Q: The target is a MarR family transcriptional regulator from Methanomicrobia.

Target sequence: MNEKGPYHCPVEAALAVIGGKWKALIIWQLKGGTLRFTQLTERLPMVSPRMLTKQLRELEDDGVISRKIYPEVPPRVEYSLTALGTSVIPVLESLCAWGSEYLLHNGCPLPEKNCQGESST

Starting binder: MSAWDLLTELYTLREAGMGNSEDLDNLIYLLDGYAEGDFSDPDGREAYENVKANLDKYKAFIRENFSSVSEEDRNEMYAIIEEAIARFEQ

The two are predicted to dock like this:
């Protein structure tokens, strides 16, 4: 089974798992705890439900998030970070700090949201 | 209620493994095409033909799988499905 390589550098493995268009933002949204699918769509309104579902399945397949189904009608589906997923948060914090410095150094406006305790709203 | 809201609910059913899977897939393909403005996608076209031809069945699907929401909310879901059909006919 060649699911994860070969890689030339461990950074490639990290990017294979958390890279992509929306995965880092999804992981970031789950930092504060469990969210319903509908709450994720509300927090990431730029992401279509189709794309969100695809990203969530890939993150689940990679062991970064877990899914919990409550079989009411209609069902409630919840997502949480796994222990592996939680370990990614400091990595994302470092990326955010680096990106903020990069934007400031290049005279670019910072995003309205910030990473220092004032995460997405 | 938007098409994205209804899609959100339909994808939630799919993730939970609930509802008739063929009916669910047809509604999802129809509404994905509608929401993205892509009326030429073969999967969306096929779903459109099926949903149009069997509209009462798909309304029953909504009643069965969203029985706990208000009648007003279900009527909005029907209207979105009907609007999607109308857009594919254009």
């Amino acid at each position: 089974m060649n699911e994860k390589g070969p890689y030339h550098c461990p950074v490639e493995a990290a990017l294979a798992v958390i890279g992509g268009k929306w995965k880092a933002l999804i992981i970031w949204q789950l930092k504060g705890g469990t969210l319903r699918f509908t709450q994720l769509t509300e927090r990431l309104p730029m992401v279509s439900p189709r794309m969100l579902t695809k990203q969530l399945r890939e993150l689940e397949d990679d062991g970064v998030i877990s899914r919990k189904i409550y079989p009411e009608v209609p069902p409630r589906v919840e997502y949480s970070l796994t222990a592996l997923g939680t370990s990614v948060i400091p990595v994302l914090e470092s990326l955010c700090a680096w990106g903020s410095e990069y934007l400031l150094h290049n005279g670019c406006p910072l995003p309205e949201k910030n990473c220092q305790g004032e995460s997405s709203t | 209620m938007s098409a994205w809201d209804l899609l959100t609910e339909l994808y939630t059913l799919r993730e939970a493994g609930m509802g008739n899977s063929e009916d669910l897939d047809n509604l999802i393909y129809l509404l994905d095409g509608y929401a993205e403005g892509d009326f030429s996608d073969p999967d969306g076209r096929e779903a459109y033909e099926n949903v149009k031809a069997n509209l009462d069945k798909y309304k029953a699907f909504i009643r069965e799988n969203f029985s706990s929401v208000s009648e007003e909310d279900r009527n909005e879901m029907y209207a979105i499905i009907e609007e999607a059909i109308a857009r594919f006919e254009q």

A: All structures and binding effects described here are computed, and none is measured.

Q: What does Arg14Tyr/Glu15Lys do to the binder?

A: Predicted affinity falls sharply, and no reliable complex emerges. Arg14 only grazes the target, but Glu15 forms salt bridges with target Arg57 and Arg67. Lysine there probably turns attraction into repulsion, though neither replacement is tested alone.

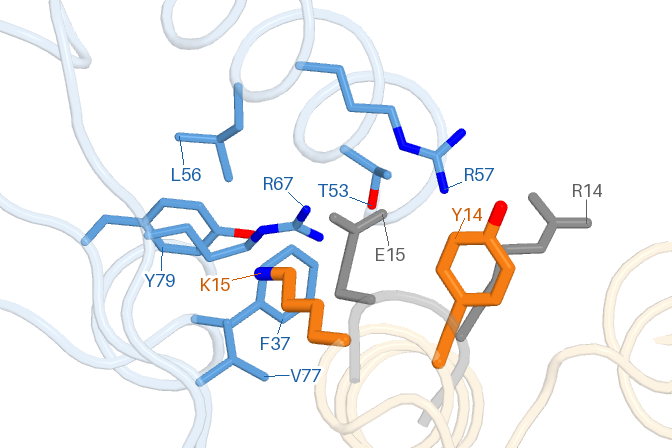
Glu15Lys and Arg14Tyr are overlaid on the earlier pose near target Arg57 and Arg67, with old side chains gray, new ones orange and target residues blue. Only one of the repeated predictions is pictured each time, with dashes for its possible hydrogen bonds; some don't hold up in repeat predictions, and the text doesn't count them.

Q: What about Trp4Arg, in the first helix?

A: Predicted affinity rises greatly, and this becomes the working design. Tryptophan rests against target Val47, Ser48 and Pro49. Arginine keeps the Pro49 contact, adds Pro45 and hydrogen-bonds to the backbone of Thr41, Leu44 and Val47. Its long, donor-rich side chain seems well matched to this loop's carbonyl oxygens.

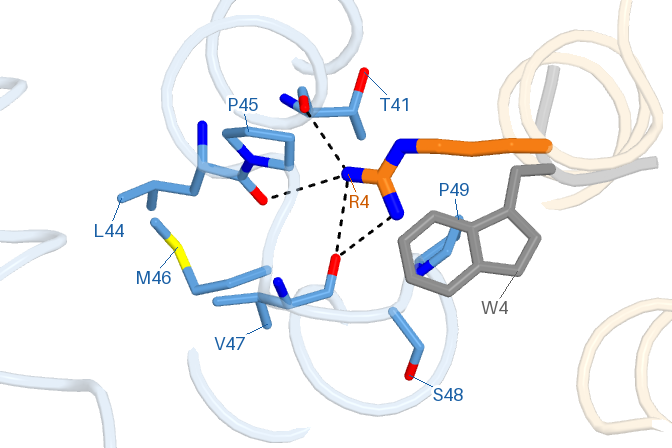
Trp4Arg is shown with target Thr41 and the stretch from Leu44 to Pro49.

Q: And Arg4Tyr/Met18Glu?

A: Predicted affinity falls a long way. Tyr4 touches target Pro49 but loses arginine's hydrogen bonds. In the binder's loop, Glu18 keeps methionine's contact with target Pro75 but not Pro71. Either loss could matter.

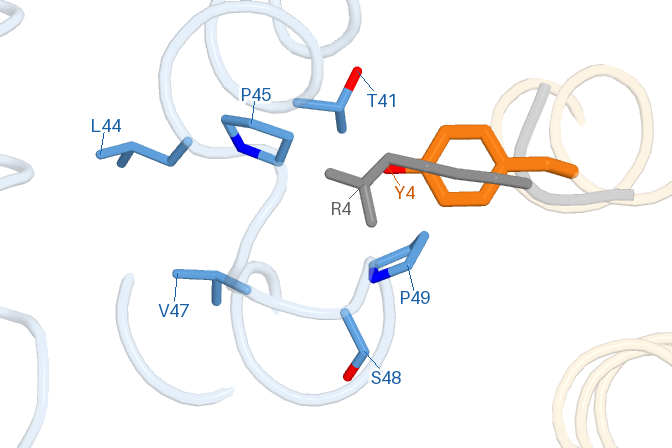
Arg4Tyr appears beside target Thr41, Leu44, Val47 and Pro49.

Q: How does Arg4Trp/Glu15Met/Asp32Glu fare?

A: There is a large fall in predicted affinity. Restoring tryptophan undoes the earlier gain in hydrogen bonding. Met15 fits against target Phe37, Thr53 and Val77 but cannot form salt bridges, a likely further cost. Glu32, like aspartate, lies against target Arg50.

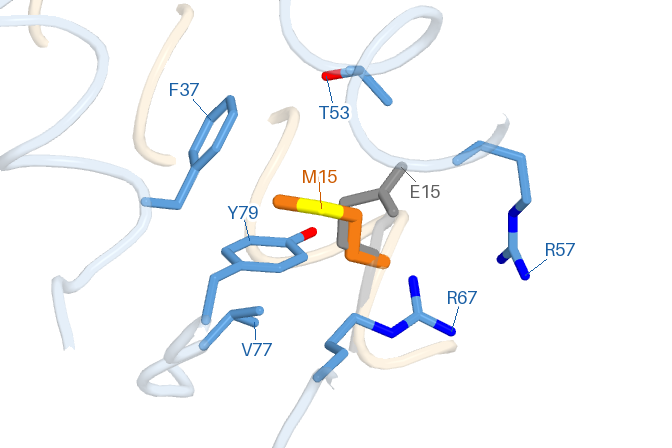
Glu15Met is shown among target Phe37, Thr53, Arg57, Arg67 and Val77.

Q: What follows from Arg4Leu/Arg14Tyr/Met18Phe?

A: Predicted affinity falls steeply. Tyr14 removes a positive charge near target Arg57 and meets Thr53, which looks helpful. However, Leu4 retains only target Pro49 and Phe18 only Pro75. The missing hydrogen bonds at position 4 are a plausible cause.

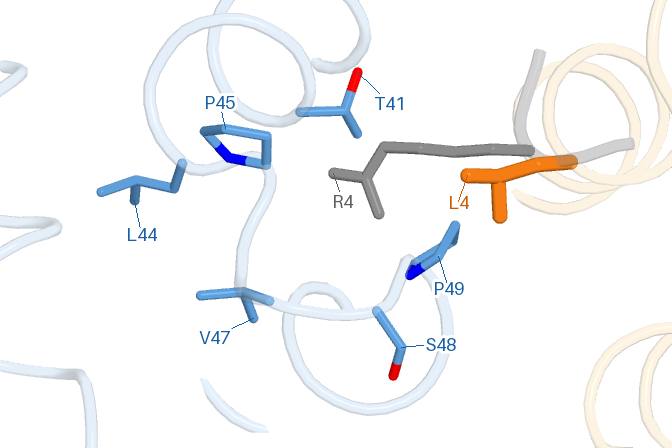
Arg4Leu is drawn with target Thr41, Leu44, Val47 and Pro49.

Q: What happens with Tyr29His/Val69Phe?

A: Predicted affinity rises, and both replacements join the working design. Neither old residue holds a lasting target contact, nor does His29, but the larger Phe69 reaches from a binder loop to target Pro74. Aromatic rings pair well with proline, which may explain the gain. Elsewhere, binder Leu7 meets target Pro49 and binder Glu36 forms a salt bridge with Arg50, while binder Met18 leaves Pro71.

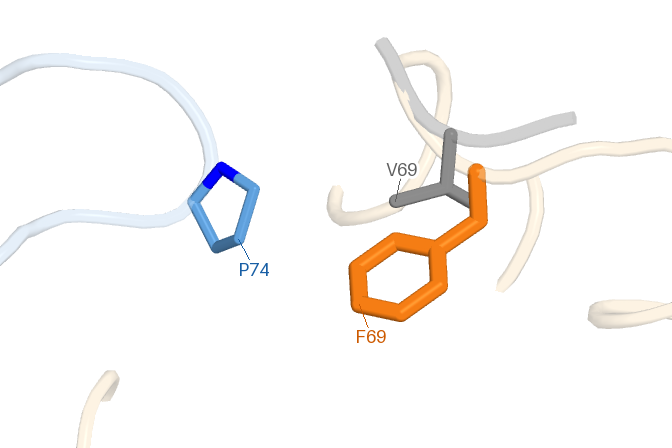
Val69Phe is shown beside target Pro74.

Q: And Ile28Leu/Asp38Asn/Gly44Ala?

A: This variant raises predicted affinity and becomes the working design. None of these positions consistently touches the target, before or after, although binder Glu15 gains a hydrogen bond to target Tyr79. Alanine may steady the third helix, but the contacts do not identify a cause.

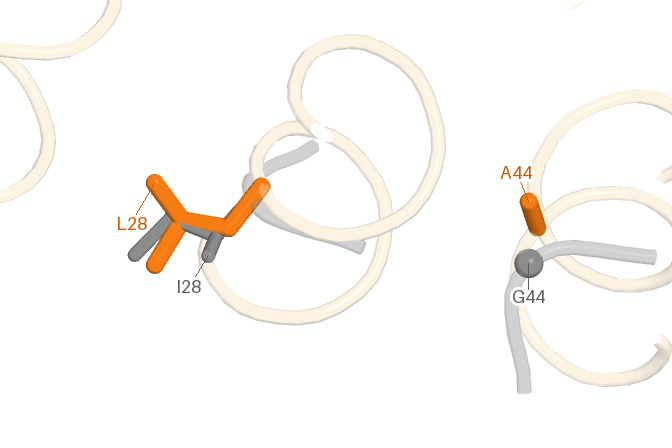
Ile28Leu and Gly44Ala are shown, with no target residue near enough to draw.

Q: What does Leu6Val/Ser21Pro/Asp23Leu do?

A: Predicted affinity falls heavily, leaving the binder's placement uncertain. The original residues make no regular target contact, so the damage may be to the fold: valine suits helices less than leucine, and proline could disturb the second helix.

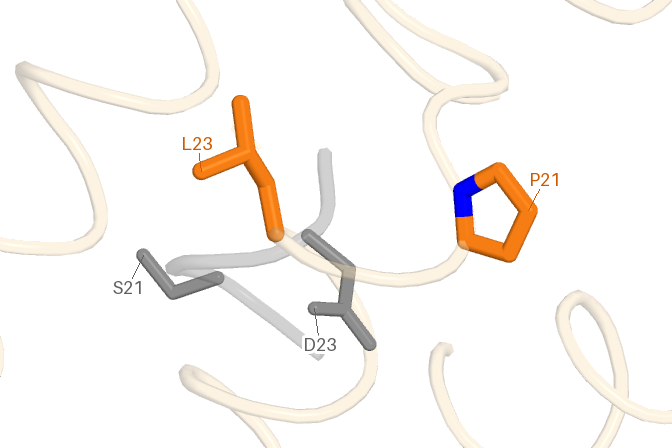
Asp23Leu and Ser21Pro appear without any target residue close by.

Q: What about Met18Gln alone?

A: Predicted affinity falls sharply, with no trustworthy binding arrangement. Methionine lies against target Pro75. Glutamine is similar in size but polar, suggesting that this contact depends on a nonpolar side chain.

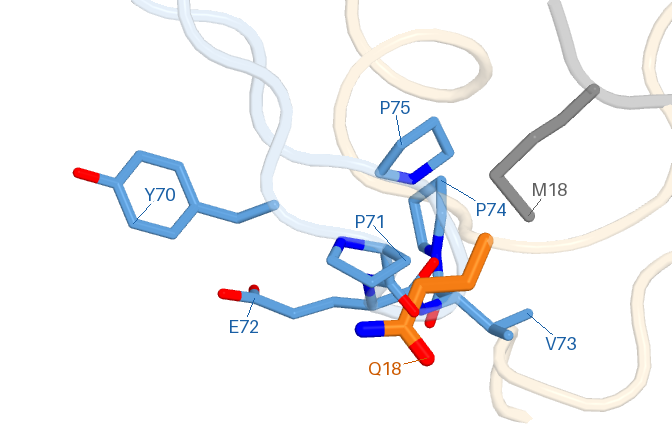
Met18Gln is overlaid on the earlier pose beside target Tyr70 through Pro75.

Q: How does Glu15Asp/Glu64Leu/Phe69Leu compare?

A: The fall in predicted affinity is large, and the complex is poorly defined. Aspartate keeps the charge but may be too short to reach target Arg57, Arg67 and Tyr79. The ring against target Pro74 also goes, while Glu64 had only brushed Val73. Their effects cannot be separated.

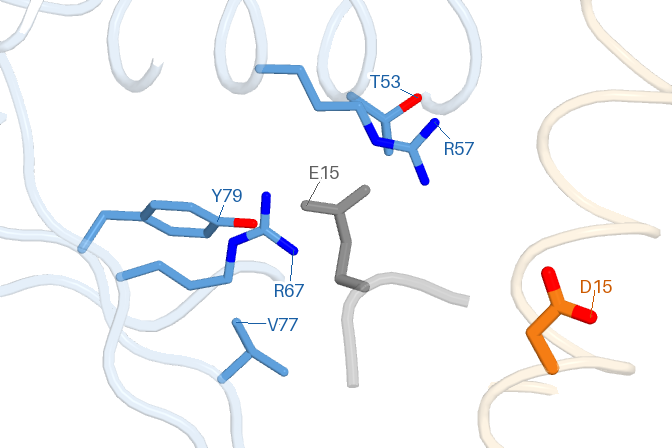
Glu15Asp is superimposed on the earlier pose near target Arg57, Arg67 and Tyr79.

Q: And Tyr11Phe/Arg14Leu?

A: Predicted affinity falls, though less drastically. Phe11 keeps tyrosine's contacts with target Phe37, Pro49, Arg50 and Thr53, and position 14 still just skims Arg57. The contacts leave this loss unexplained.

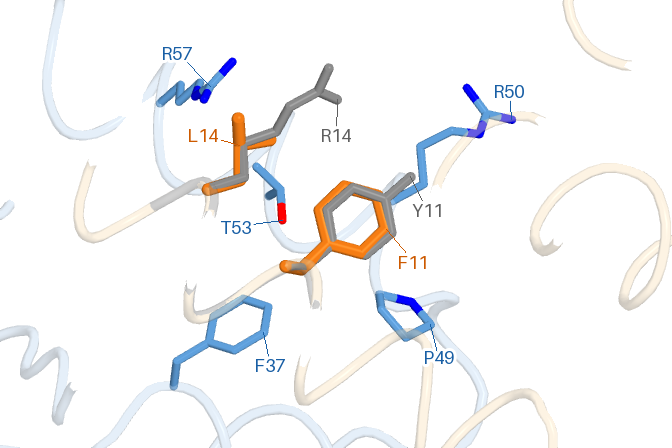
Tyr11Phe and Arg14Leu are shown with target Phe37, Pro49, Arg50, Thr53 and Arg57.

Q: What comes of Arg4Tyr/Glu15His/Glu36Arg?

A: Predicted affinity falls far below the working design's. Of arginine's hydrogen bonds, Tyr4 retains only the one to target Thr41. His15 hydrogen-bonds to target Thr53 and Tyr79 but loses the salt bridges, and Arg36 puts a like charge beside target Arg50. The new contacts apparently cannot offset these losses.

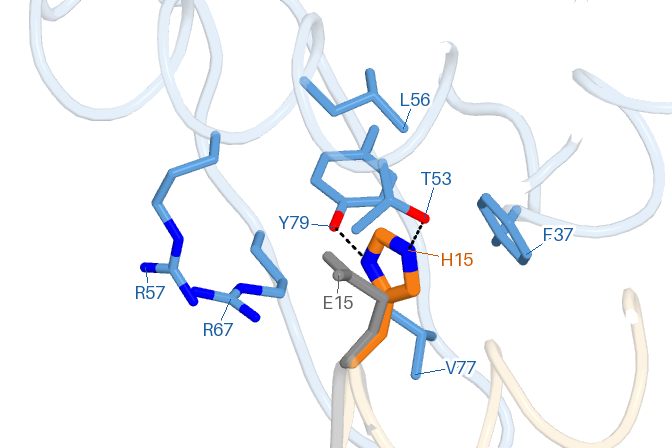
Glu15His sits among target Phe37, Thr53, Arg57, Arg67 and Tyr79.

Q: What about Thr12Val/Phe66Met/Ser67Ala?

A: Predicted affinity holds about level, so the working design stays. Val12 keeps target Pro75 and adds Phe37, while Met66 loses Pro74 and Ala67 loses a faint touch on Val73. Gains and losses may cancel, or all may be minor.

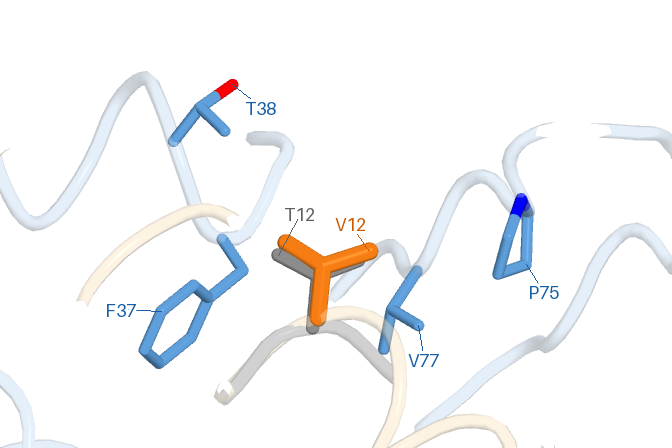
Thr12Val is drawn with target Phe37, Thr38, Pro75 and Val77.

Q: And Glu9Ser/Leu13Gln/Glu36Pro?

A: Predicted affinity falls markedly. Ser9 gives up only marginal contacts. Gln13 still meets target Pro75, but with a more polar side chain. Pro36 loses the salt bridge to target Arg50 and may distort the second helix.

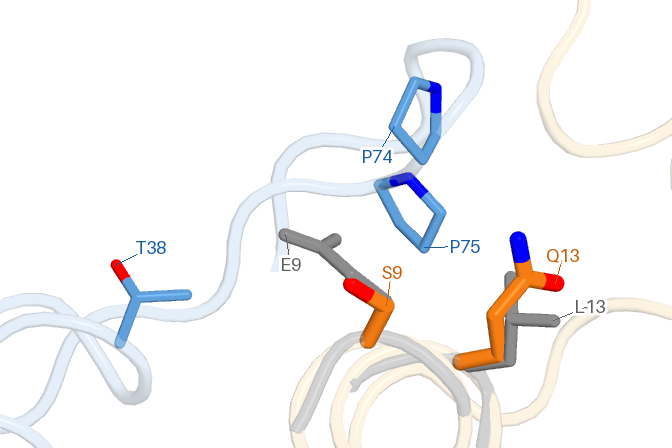
Leu13Gln and Glu9Ser appear near target Thr38, Pro74 and Pro75.

Q: How does Asp32Asn/Asn65Ser fare?

A: Predicted affinity is essentially unchanged, and the variant is not kept. Asn32 stays against target Arg50 without the salt bridge, which seems dispensable, perhaps because binder Glu36 also pairs with that arginine. Position 65 remains at the fringe of target Val73 and Pro74.

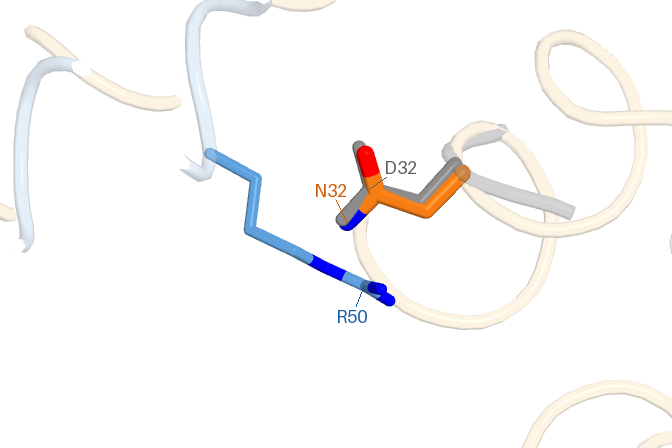
Asp32Asn is shown beside target Arg50.

Q: What does Leu13Phe/Ala16Glu do?

A: A large fall in predicted affinity follows, with no dependable placement. Both original residues nestle against target Pro75. A bulkier ring could crowd it, as could a charged side chain replacing alanine's methyl group.

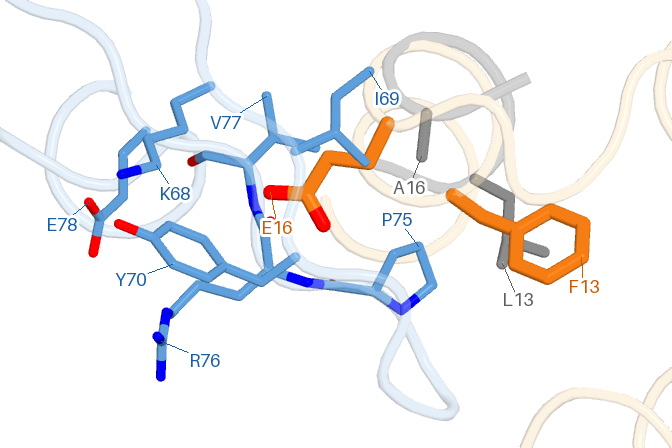
Ala16Glu and Leu13Phe are overlaid on the earlier pose near target Ile69, Pro75 and Val77.

Q: And Leu13Asp/Ser67Ala?

A: Predicted affinity falls steeply, and the binder's position is unresolved. Ser67Ala appeared earlier in a neutral variant, so suspicion rests on Asp13, which swaps a nonpolar contact with target Pro75 for a charge.

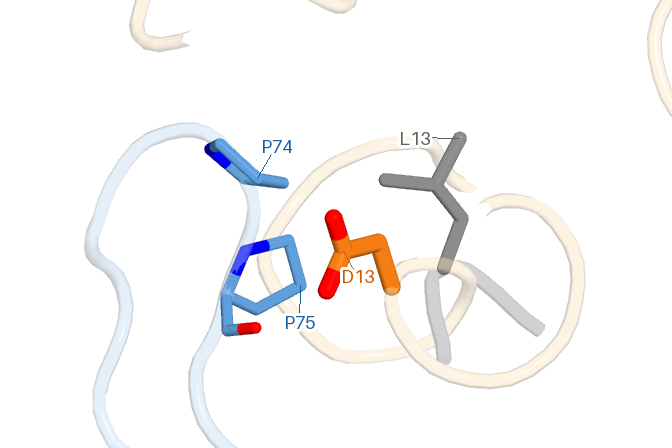
Leu13Asp is superimposed on the earlier pose beside target Pro74 and Pro75.

Q: What happens with Arg4Val/Leu13Ser/Glu36Asp?

A: Predicted affinity falls by a wide margin. Val4 touches only target Pro49, without hydrogen bonds, and the small Ser13 scarcely reaches Pro75. Asp36 preserves the salt bridge to target Arg50, making the other replacements likelier causes.

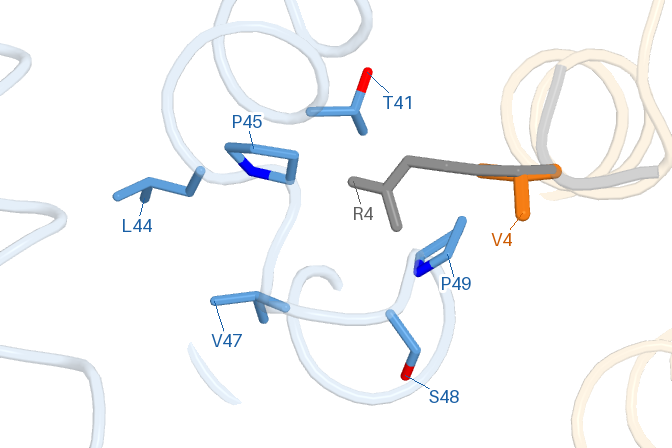
Arg4Val is shown with target Thr41, Leu44, Val47 and Pro49.

Q: Which design is best overall?

A: The one carrying Trp4Arg/Ile28Leu/Tyr29His/Asp38Asn/Gly44Ala/Val69Phe. Its predicted affinity is far above the start's, and its interface is modelled with confidence.

Final binder: MSARDLLTELYTLREAGMGNSEDLDNLLHLLDGYAEGNFSDPDAREAYENVKANLDKYKAFIRENFSSFSEEDRNEMYAIIEEAIARFEQ

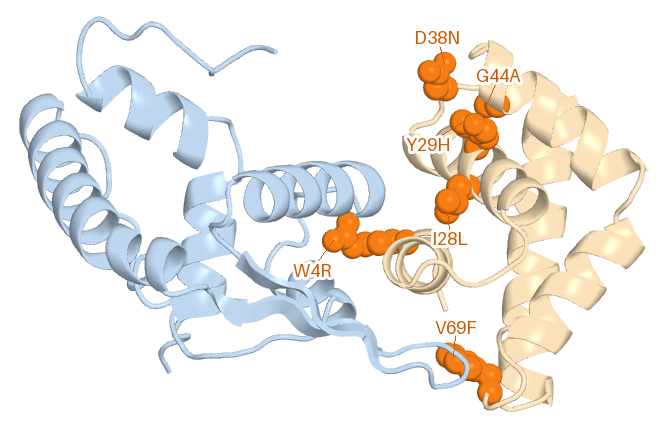
The final complex shows the target in pale blue, the binder in pale orange and the side chains differing from the start as orange spheres.

Q: What does this target want from a binder?

A: The predictions favor an interface carried mainly by the first helix. Arginine at position 4, the clearest single gain, donates hydrogen bonds to the target backbone at Thr41, Leu44, Pro45 and Val47. Glutamate at 15 has the charge and reach for target Arg57, Arg67 and Tyr79. Between them, Leu7, Thr8 and Tyr11 cover the surface around target Phe37 and Pro49.

Target Pro74 and Pro75 appear to prefer well-fitting nonpolar partners: Leu13, Ala16, Met18 and probably Phe69. An acidic residue at binder position 36 suits target Arg50, while the charge at 32 seems optional.

The predictions argue against aromatic or aliphatic residues at 4, losing or shortening the acid at 15, polar residues at 13 or 18, crowding target Pro75, and proline in the second helix. Most of these warnings rest on combined replacements, so they are less certain than the preferences for Arg4 and Met18.